Designing a nanobody against MotB

The target is the flagellar motor protein MotB from Burkholderia, possibly a single domain of it: MMATIGRTIAASVPGAYVQVVGYTDNVPAGAISRGNNQALSEARAREVARIFAAAGVPMQNISATGQGDADPLADNGTAPGRSRNRRVEVTVSN

The starting nanobody, numbered sequentially rather than by an antibody scheme: QVQLVESGGGLVQAGGSLRLSCAVSGRTGIPLGMGWFRQAPGKEREFVAGINLLVGSTYVADSAKGRFTISRDNAKNSVYLQMDSLKPEDTALYYCAASNKIILYDDGPEIPVSYWGQGTQVTVSS

Structure prediction before any mutation:
């Protein structure tokens, strides 16, 4: 799925800038604190960026960052809500 | 900021045609998809037609299939809704919608509406 998205961006919007932002739910990723969720969100964004780069999006046009458990889309008190908060958002611009 | 500007609405007799236009202005995103929604008085906003701007595929809601056609201007970030064989039940405020975002979840991607236009009125008289 992600590789197909990356190939489509590279072919259809040459020169596009691609912003990749990772997010988590509010459950700590490790033994301690929000710091681990920040690192997890960054790792998610980097993995997507790596796949986009391999699919042909120029590396200099990709920004990958993490926002930890910021900006929840849904209720972190429920399993479905937490699933919606565990996400990567991809924005394409030129 | 992205802005969507609709045009082409108006009053038309049943059986007639209208062509709606939607232009994207602003410099902070490339629309990945565009489409049209409509809202009749007392009803919820409903999807009418959409186009994936990356690959050009289109989808038209069942209520409009065979009558409405969505298309794009390849030189501009603009889309058109050609509405033929109009019926009184097509009377509604028609909104252009655009997305510049893909959300990747564990169970698949989603392309949410990112921007809405102000709407253009279509009124079909009997």
């Amino acid at each position: 799925m992600m590789a197909t998205i990356g190939r489509t961006i590279a072919a259809s919007v040459p020169g596009a800038y691609v912003q990749v932002v990772g997010y988590t739910d509010n459950v700590p990723a490790g033994a301690i604190s929000r710091g681990n969720n920040q690192a997890l969100s960054e790792a998610r964004a980097r993995e997507v960026a790596r796949i986009f780069a391999a699919a042909g999006v120029p590396m200099q046009n990709i920004s990958a960052t993490g926002q930890g458990d910021a900006d929840p889309l849904a209720d972190n008190g429920t399993a479905p809500g937490r699933s919606r908060n565990r996400r990567v958002e991809v924005t394409v611009s030129n | 900021q992205v802005q969507l500007v609709e045009s082409g609405g108006g009053l038309v007799q049943a059986g007639g045609s209208l062509r709606l236009s939607c232009a994207v202005s602003g410099r902070t995103g490339i629309p990945l998809g565009m489409g049209w929604f409509r809202q009749a008085p007392g009803k919820e906003r409903e999807f009418v037609a959409g186009i994936n701007l990356l690959v050009g595929s289109t989808y038209v809601a069942d209520s409009a299939k065979g009558r409405f056609t969505i298309s794009r201007d390849n030189a501009k970030n603009s889309v058109y809704l050609q509405m033929d064989s109009l019926k009184p039940e097509d009377t509604a405020l028609y909104y252009c919608a655009a997305s510049n975002k893909i959300i990747l979840y564990d169970d698949g991607p989603e392309i949410p509406v990112s921007y809405w236009g102000q709407g253009t009125q279509v009124t079909v008289s009997s």

All structures and binding outcomes here come from computation, and none has been measured.

Problem: The binder's N100, in CDR3, shares a backbone hydrogen bond with target V92. What does N100T do?

Solution: The edit is predicted to be beneficial, and this design becomes the parent, the best so far and the base for further edits. T100 only grazes target V90 and T91 and lacks that bond, but binder I102 gains contact with target I5. Threonine favors an extended backbone, which may help seat the loop along the target's strand.

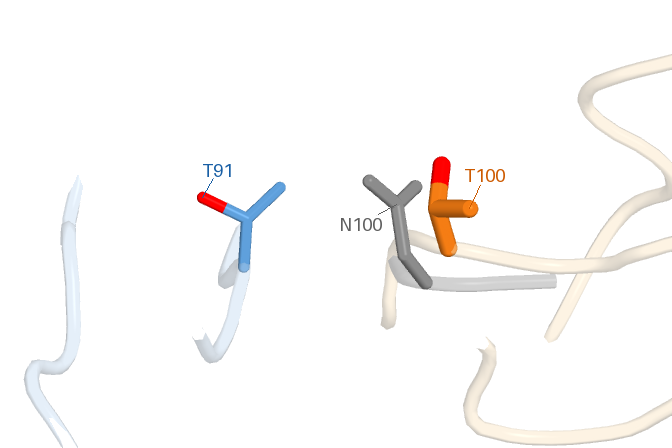
N100T beside target T91, with the old side chain in gray, the new in orange and target residues in blue. Each close-up shows one of several predicted models, with close polar atoms joined by dashes; some don't hold up in repeat predictions, and the text doesn't count them.

Problem: Binder V55 in CDR2 brushes target T8 and S12, while L104 in CDR3 nestles against target M2, V48, V88 and V90. How do V55I and L104D fare together?

Solution: They score below the parent and are dropped. I55 touches as lightly as valine did. D104 keeps the backbone hydrogen bond to target V88 but packs only against M2. A charge in this hydrophobic pocket is the likelier culprit, though the edits are not separated.

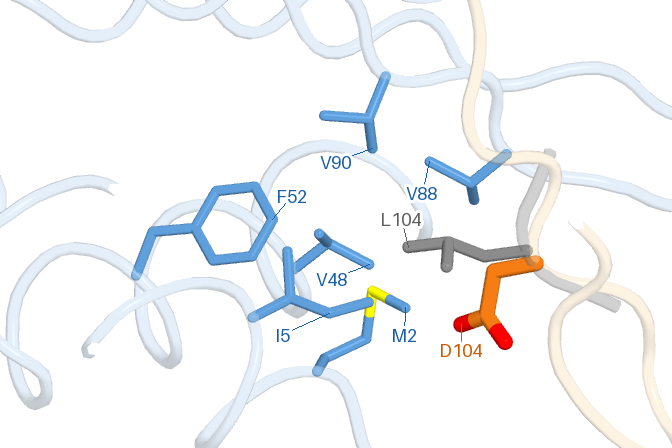
L104D among target M2, I5, V48, F52, V88 and V90.

Problem: Binder T100 lies lightly against target V90 and T91, and L104 occupies the same pocket. What follows from T100R with L104F?

Solution: The calculation disfavors the pair, so the parent stands. R100 makes only glancing contacts. F104 keeps target M2 and V90 and reaches I5, but gives up packing on V48 and V88. A flat ring may fit less well than leucine, or the loss of threonine may be responsible.

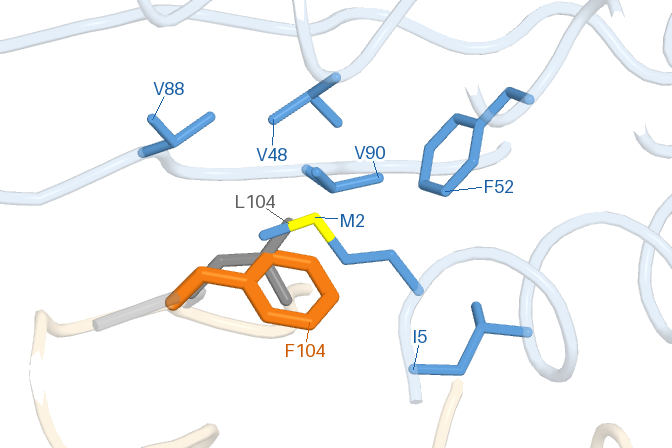
L104F with target M2, I5, V48, F52, V88 and V90.

Problem: Binder E110 in CDR3 forms a salt bridge with target R84. How does E110N compare with the parent?

Solution: It is predicted to be neutral and is not adopted. N110 has no lasting contact with the target, so the bridge seems to contribute little, as is common when water competes for both charges.

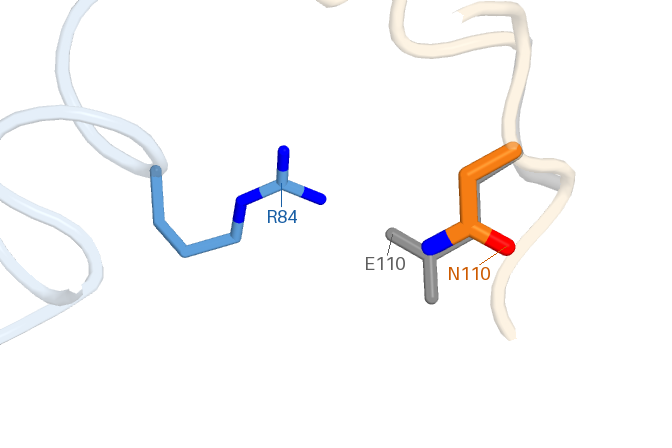
E110N near target R84.

Problem: Binder L54 in CDR2 rests on target T8, and I103 in CDR3 rests on target R87. What happens with L54S and I103N?

Solution: This design is expected to be a much weaker binder and is discarded. S54 makes a backbone hydrogen bond to target S12 but leaves T8, and N103 merely skims L73, V88 and E89. Both edits replace a nonpolar packing surface with a small polar group, so either could explain the drop.

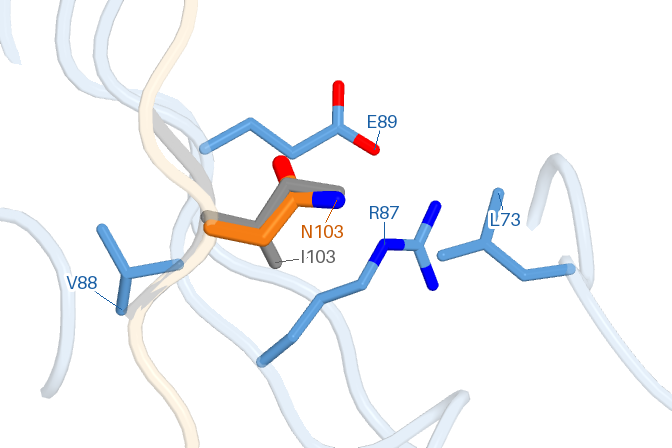
I103N with target L73, R87, V88 and E89.

Problem: Binder G29 in CDR1 just reaches target V92 and S93, and S99 in CDR3 has no stable target contact. What do G29L and S99A bring?

Solution: The pair scores far above the parent and replaces it. L29 lightly touches target T91, V92 and S93, and A99 still makes no stable contact, so the contacts do not explain the gain. Replacing glycine may stiffen CDR1, or alanine may settle the base of CDR3, but neither can be credited alone.

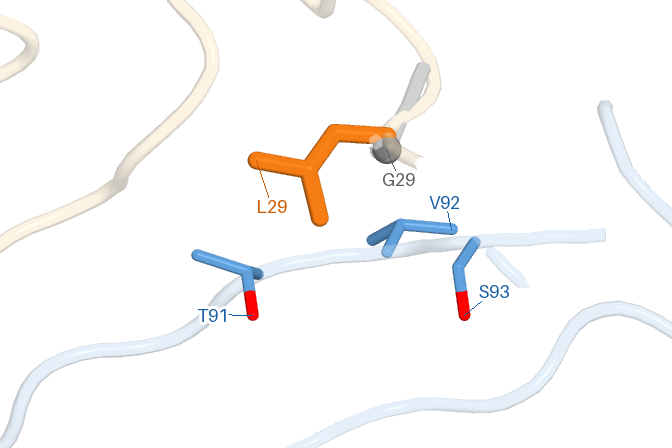
G29L beside target T91, V92 and S93.

Problem: Binder L29 skims target T91 to S93. Binder K101 lies against target E89 and T91 and forms a salt bridge with E89. How do L29P and K101R perform?

Solution: The calculation favors them, and both pass into the new parent. P29 packs against target T91, and R101 keeps the salt bridge without lysine's packing, while binder I30 loses contact with target N94. Proline restricts the backbone and may hold CDR1 in a suitable shape.

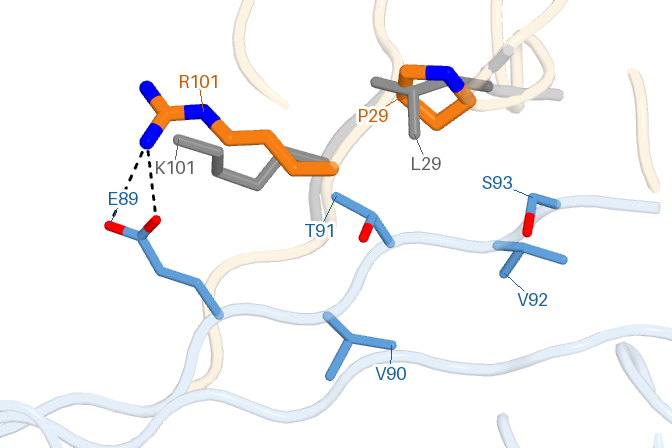
K101R and L29P along target E89 to S93.

Problem: Binder R101 pairs with target E89. What does the reversal R101K do by itself?

Solution: It scores level with the parent, so arginine stays. K101 keeps the salt bridge and again packs against target E89 and T91. Either positive residue appears to serve, which points to L29P as the source of the previous round's gain.

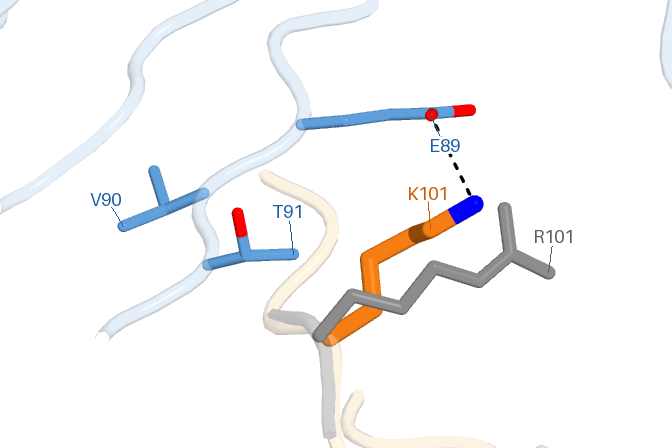
R101K with target E89, V90 and T91.

Problem: Binder L32 in CDR1 leans on target V92. What is the effect of L32D?

Solution: It is predicted to be strongly deleterious and is rejected. D32 makes no steady contact, and other packing goes too: binder I30 with target V13, and binder L54 with target S12. Leucine probably supports a hydrophobic cluster spanning CDR1 and CDR2, which a carboxylate disrupts.

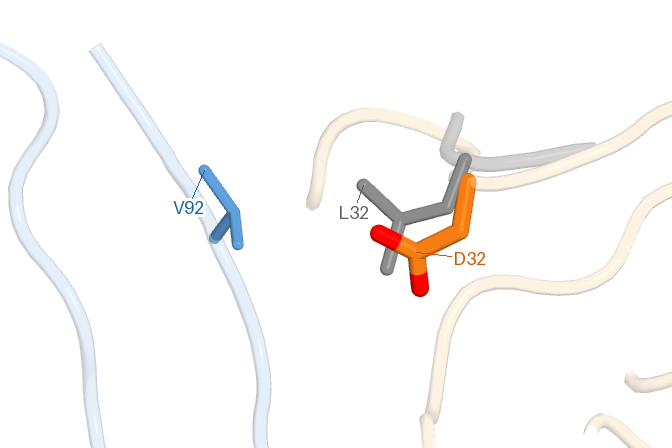
L32D next to target V92.

Problem: Binder L54 packs against target T8 and S12, with a backbone hydrogen bond to S12. Binder I102 touches target I5 and pairs its backbone with V90. What comes of L54T and I102Y?

Solution: The design scores far below the parent, which is retained. T54 keeps the hydrogen bond but loses the packing. Y102 keeps isoleucine's contacts and adds packing on target V90. The shorter side chain at 54 may be costly, or tyrosine may be too bulky between the target's helix and strand.

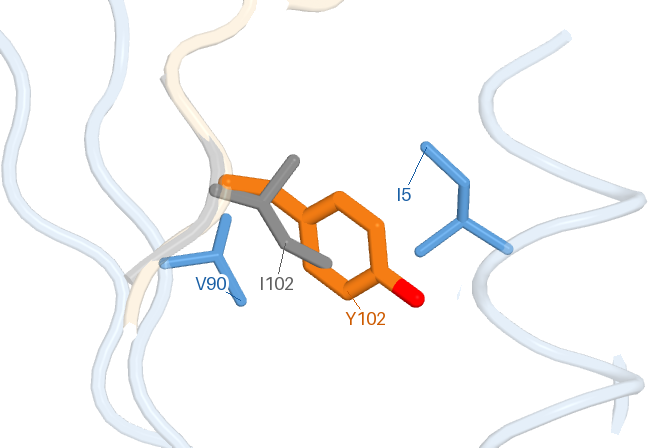
I102Y with target I5 and V90.

Problem: Binder L32 sits on target V92, and T100 grazes target V90 to V92. Where do L32Y and T100L leave the design?

Solution: They are strongly disfavored by the calculation, and neither is kept. Y32 still packs on target V92 and L100 makes only faint contact, but binder L54 loses its packing on target S12. The larger ring may displace CDR2, or leucine may support the CDR3 backbone less well than threonine.

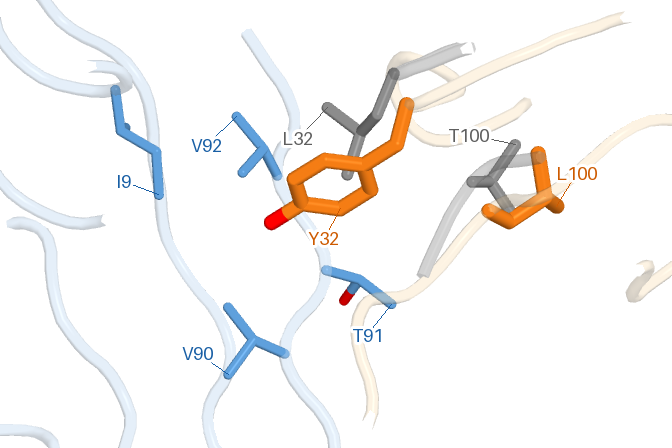
L32Y and T100L with target I9, V90, T91 and V92.

Problem: Binder L54 covers target T8 and S12, while I103 lies across target R87 and E89. How do L54A and I103M turn out?

Solution: Much weaker binding is predicted, and the parent is unchanged. A54 retains only the backbone hydrogen bond to target S12, and M103 holds E89 but loses R87. Contacts gained elsewhere, including a salt bridge from binder D106 to target R86, do not compensate. Lost packing at either edited position is a plausible cause.

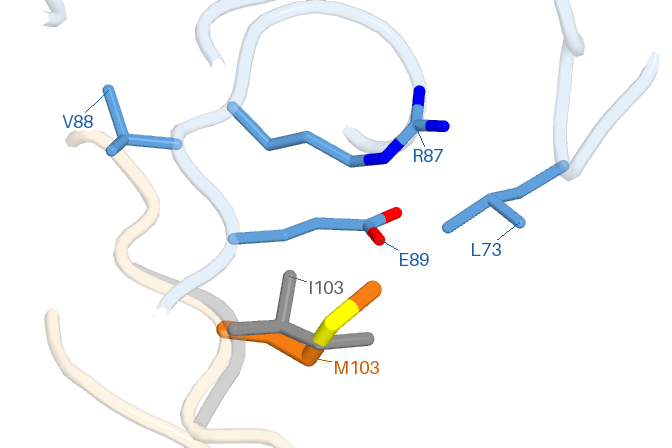
I103M with target L73, R87, V88 and E89.

Problem: Binder I30 in CDR1 packs against target V13, V92 and S93, and its backbone hydrogen bonds with that of V92. What does I30V change?

Solution: The edit is predicted to be deleterious, so isoleucine remains. V30 preserves everything except the contact with target V13. Isoleucine's one extra carbon probably provides the reach to this hydrophobic residue.

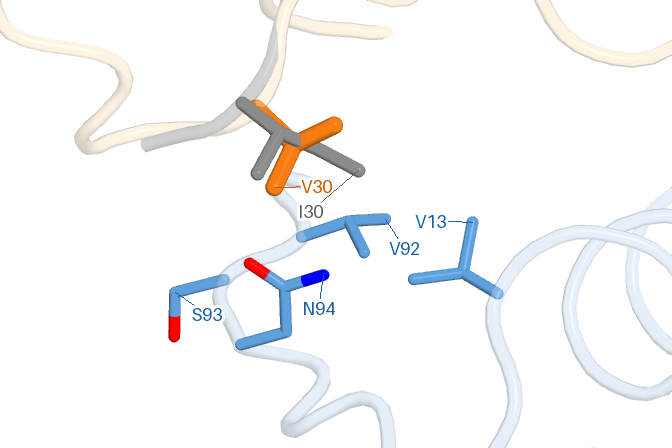
I30V with target V13, V92, S93 and N94.

Problem: In CDR3, binder I103 contacts target R87 and E89, and Y105 contacts target R84 and R87. What results from I103T with Y105N?

Solution: The pair scores below the parent and is set aside. Both new residues keep the same partners, but binder L104, between them, loses its packing on target V48 and V90. Smaller, more polar neighbors may hold that leucine less firmly in its pocket.

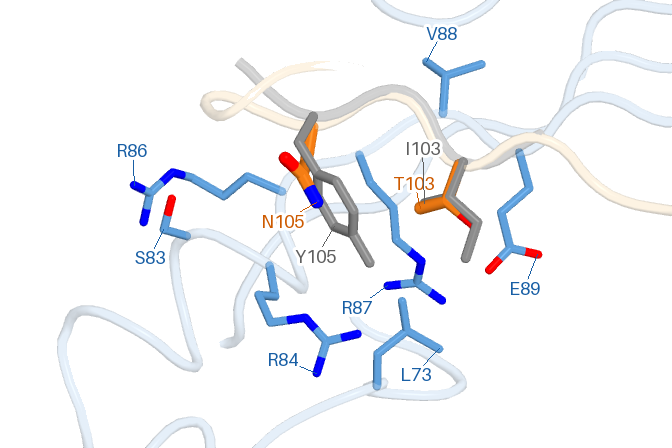
Y105N and I103T with target L73, R84, R87 and E89.

Problem: Binder L54 lies on target T8 and S12, and P109 in CDR3 has no persistent target contact. What do L54Y and P109F yield?

Solution: The calculation strongly disfavors this design, and it is not carried forward. Y54 keeps leucine's contacts and adds target V13, which binder I30 loses, while F109 reaches target M1. Tyrosine may crowd I30, or removing proline may loosen CDR3. Added contacts need not mean a better fit.

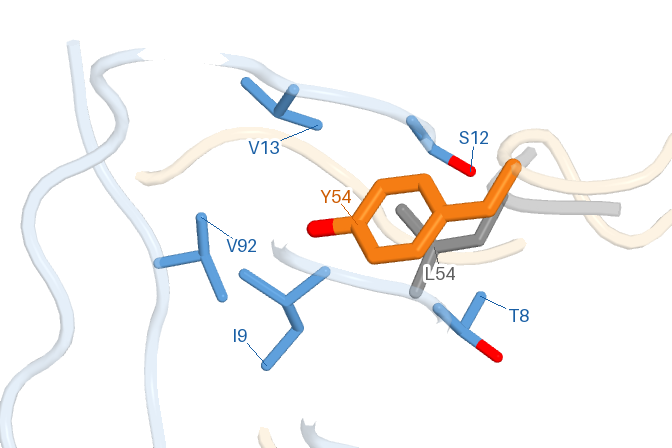
L54Y with target T8, I9, S12, V13 and V92.

Problem: Binder P29 rests against target T91, and R101 forms its salt bridge with target E89. How do P29T and R101Q compare?

Solution: Together they are predicted to be strongly deleterious, and the parent stays. T29 still packs on target T91, while Q101 packs on E89 and replaces the salt bridge with a hydrogen bond. Losing the charge, proline's rigidity or both could account for the result.

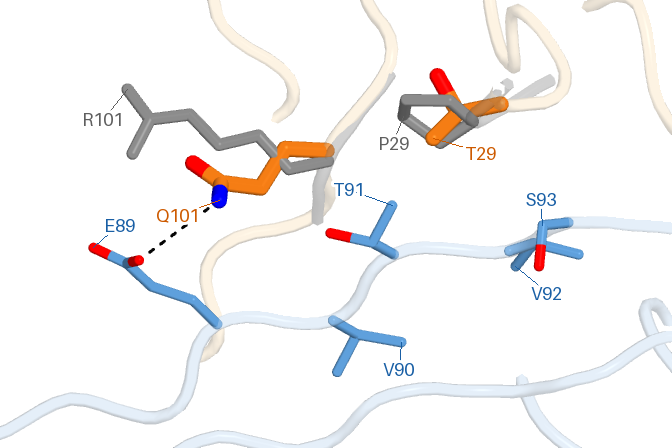
R101Q and P29T along target E89 to S93.

The best design comes from the seventh round and carries G29P, S99A, N100T and K101R. It is expected to be a much stronger binder than the start, and its interface is predicted with confidence.

Its sequence is: QVQLVESGGGLVQAGGSLRLSCAVSGRTPIPLGMGWFRQAPGKEREFVAGINLLVGSTYVADSAKGRFTISRDNAKNSVYLQMDSLKPEDTALYYCAAATRIILYDDGPEIPVSYWGQGTQVTVSS

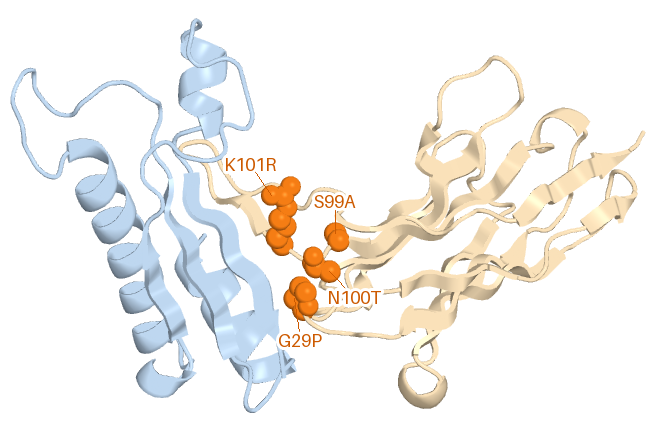
The final complex, with the target in pale blue, the binder in pale orange and the side chains that differ from the start as orange spheres.

What does MotB want from a binder? The predictions favor backbone pairing along its strand, with binder L104, I102 and I30 hydrogen bonded to target V88, V90 and V92. Around these bonds they favor aliphatic side chains: binder I30 reaching target V13, L32 on V92, L54 on T8 and S12, I102 on I5, and L104 in the pocket of M2, V48 and V90. Binder I103 and Y105 cover target R87, along with E89 and R84 respectively. The predictions also favor proline at binder position 29, threonine at 100, and arginine or lysine at 101 facing target E89. Alanine at 99 belongs to the largest gain, though its own share is unknown, and the salt bridge from 110 appears dispensable.

The clearest things to avoid, according to the predictions, are aspartate at binder position 32 and a shortened side chain at 30. Designs with a charge at 104, smaller residues at 54 or 103, or aromatic rings at 32, 54, 102 or 104 also score lower, but each carries a second edit, so those warnings are less certain.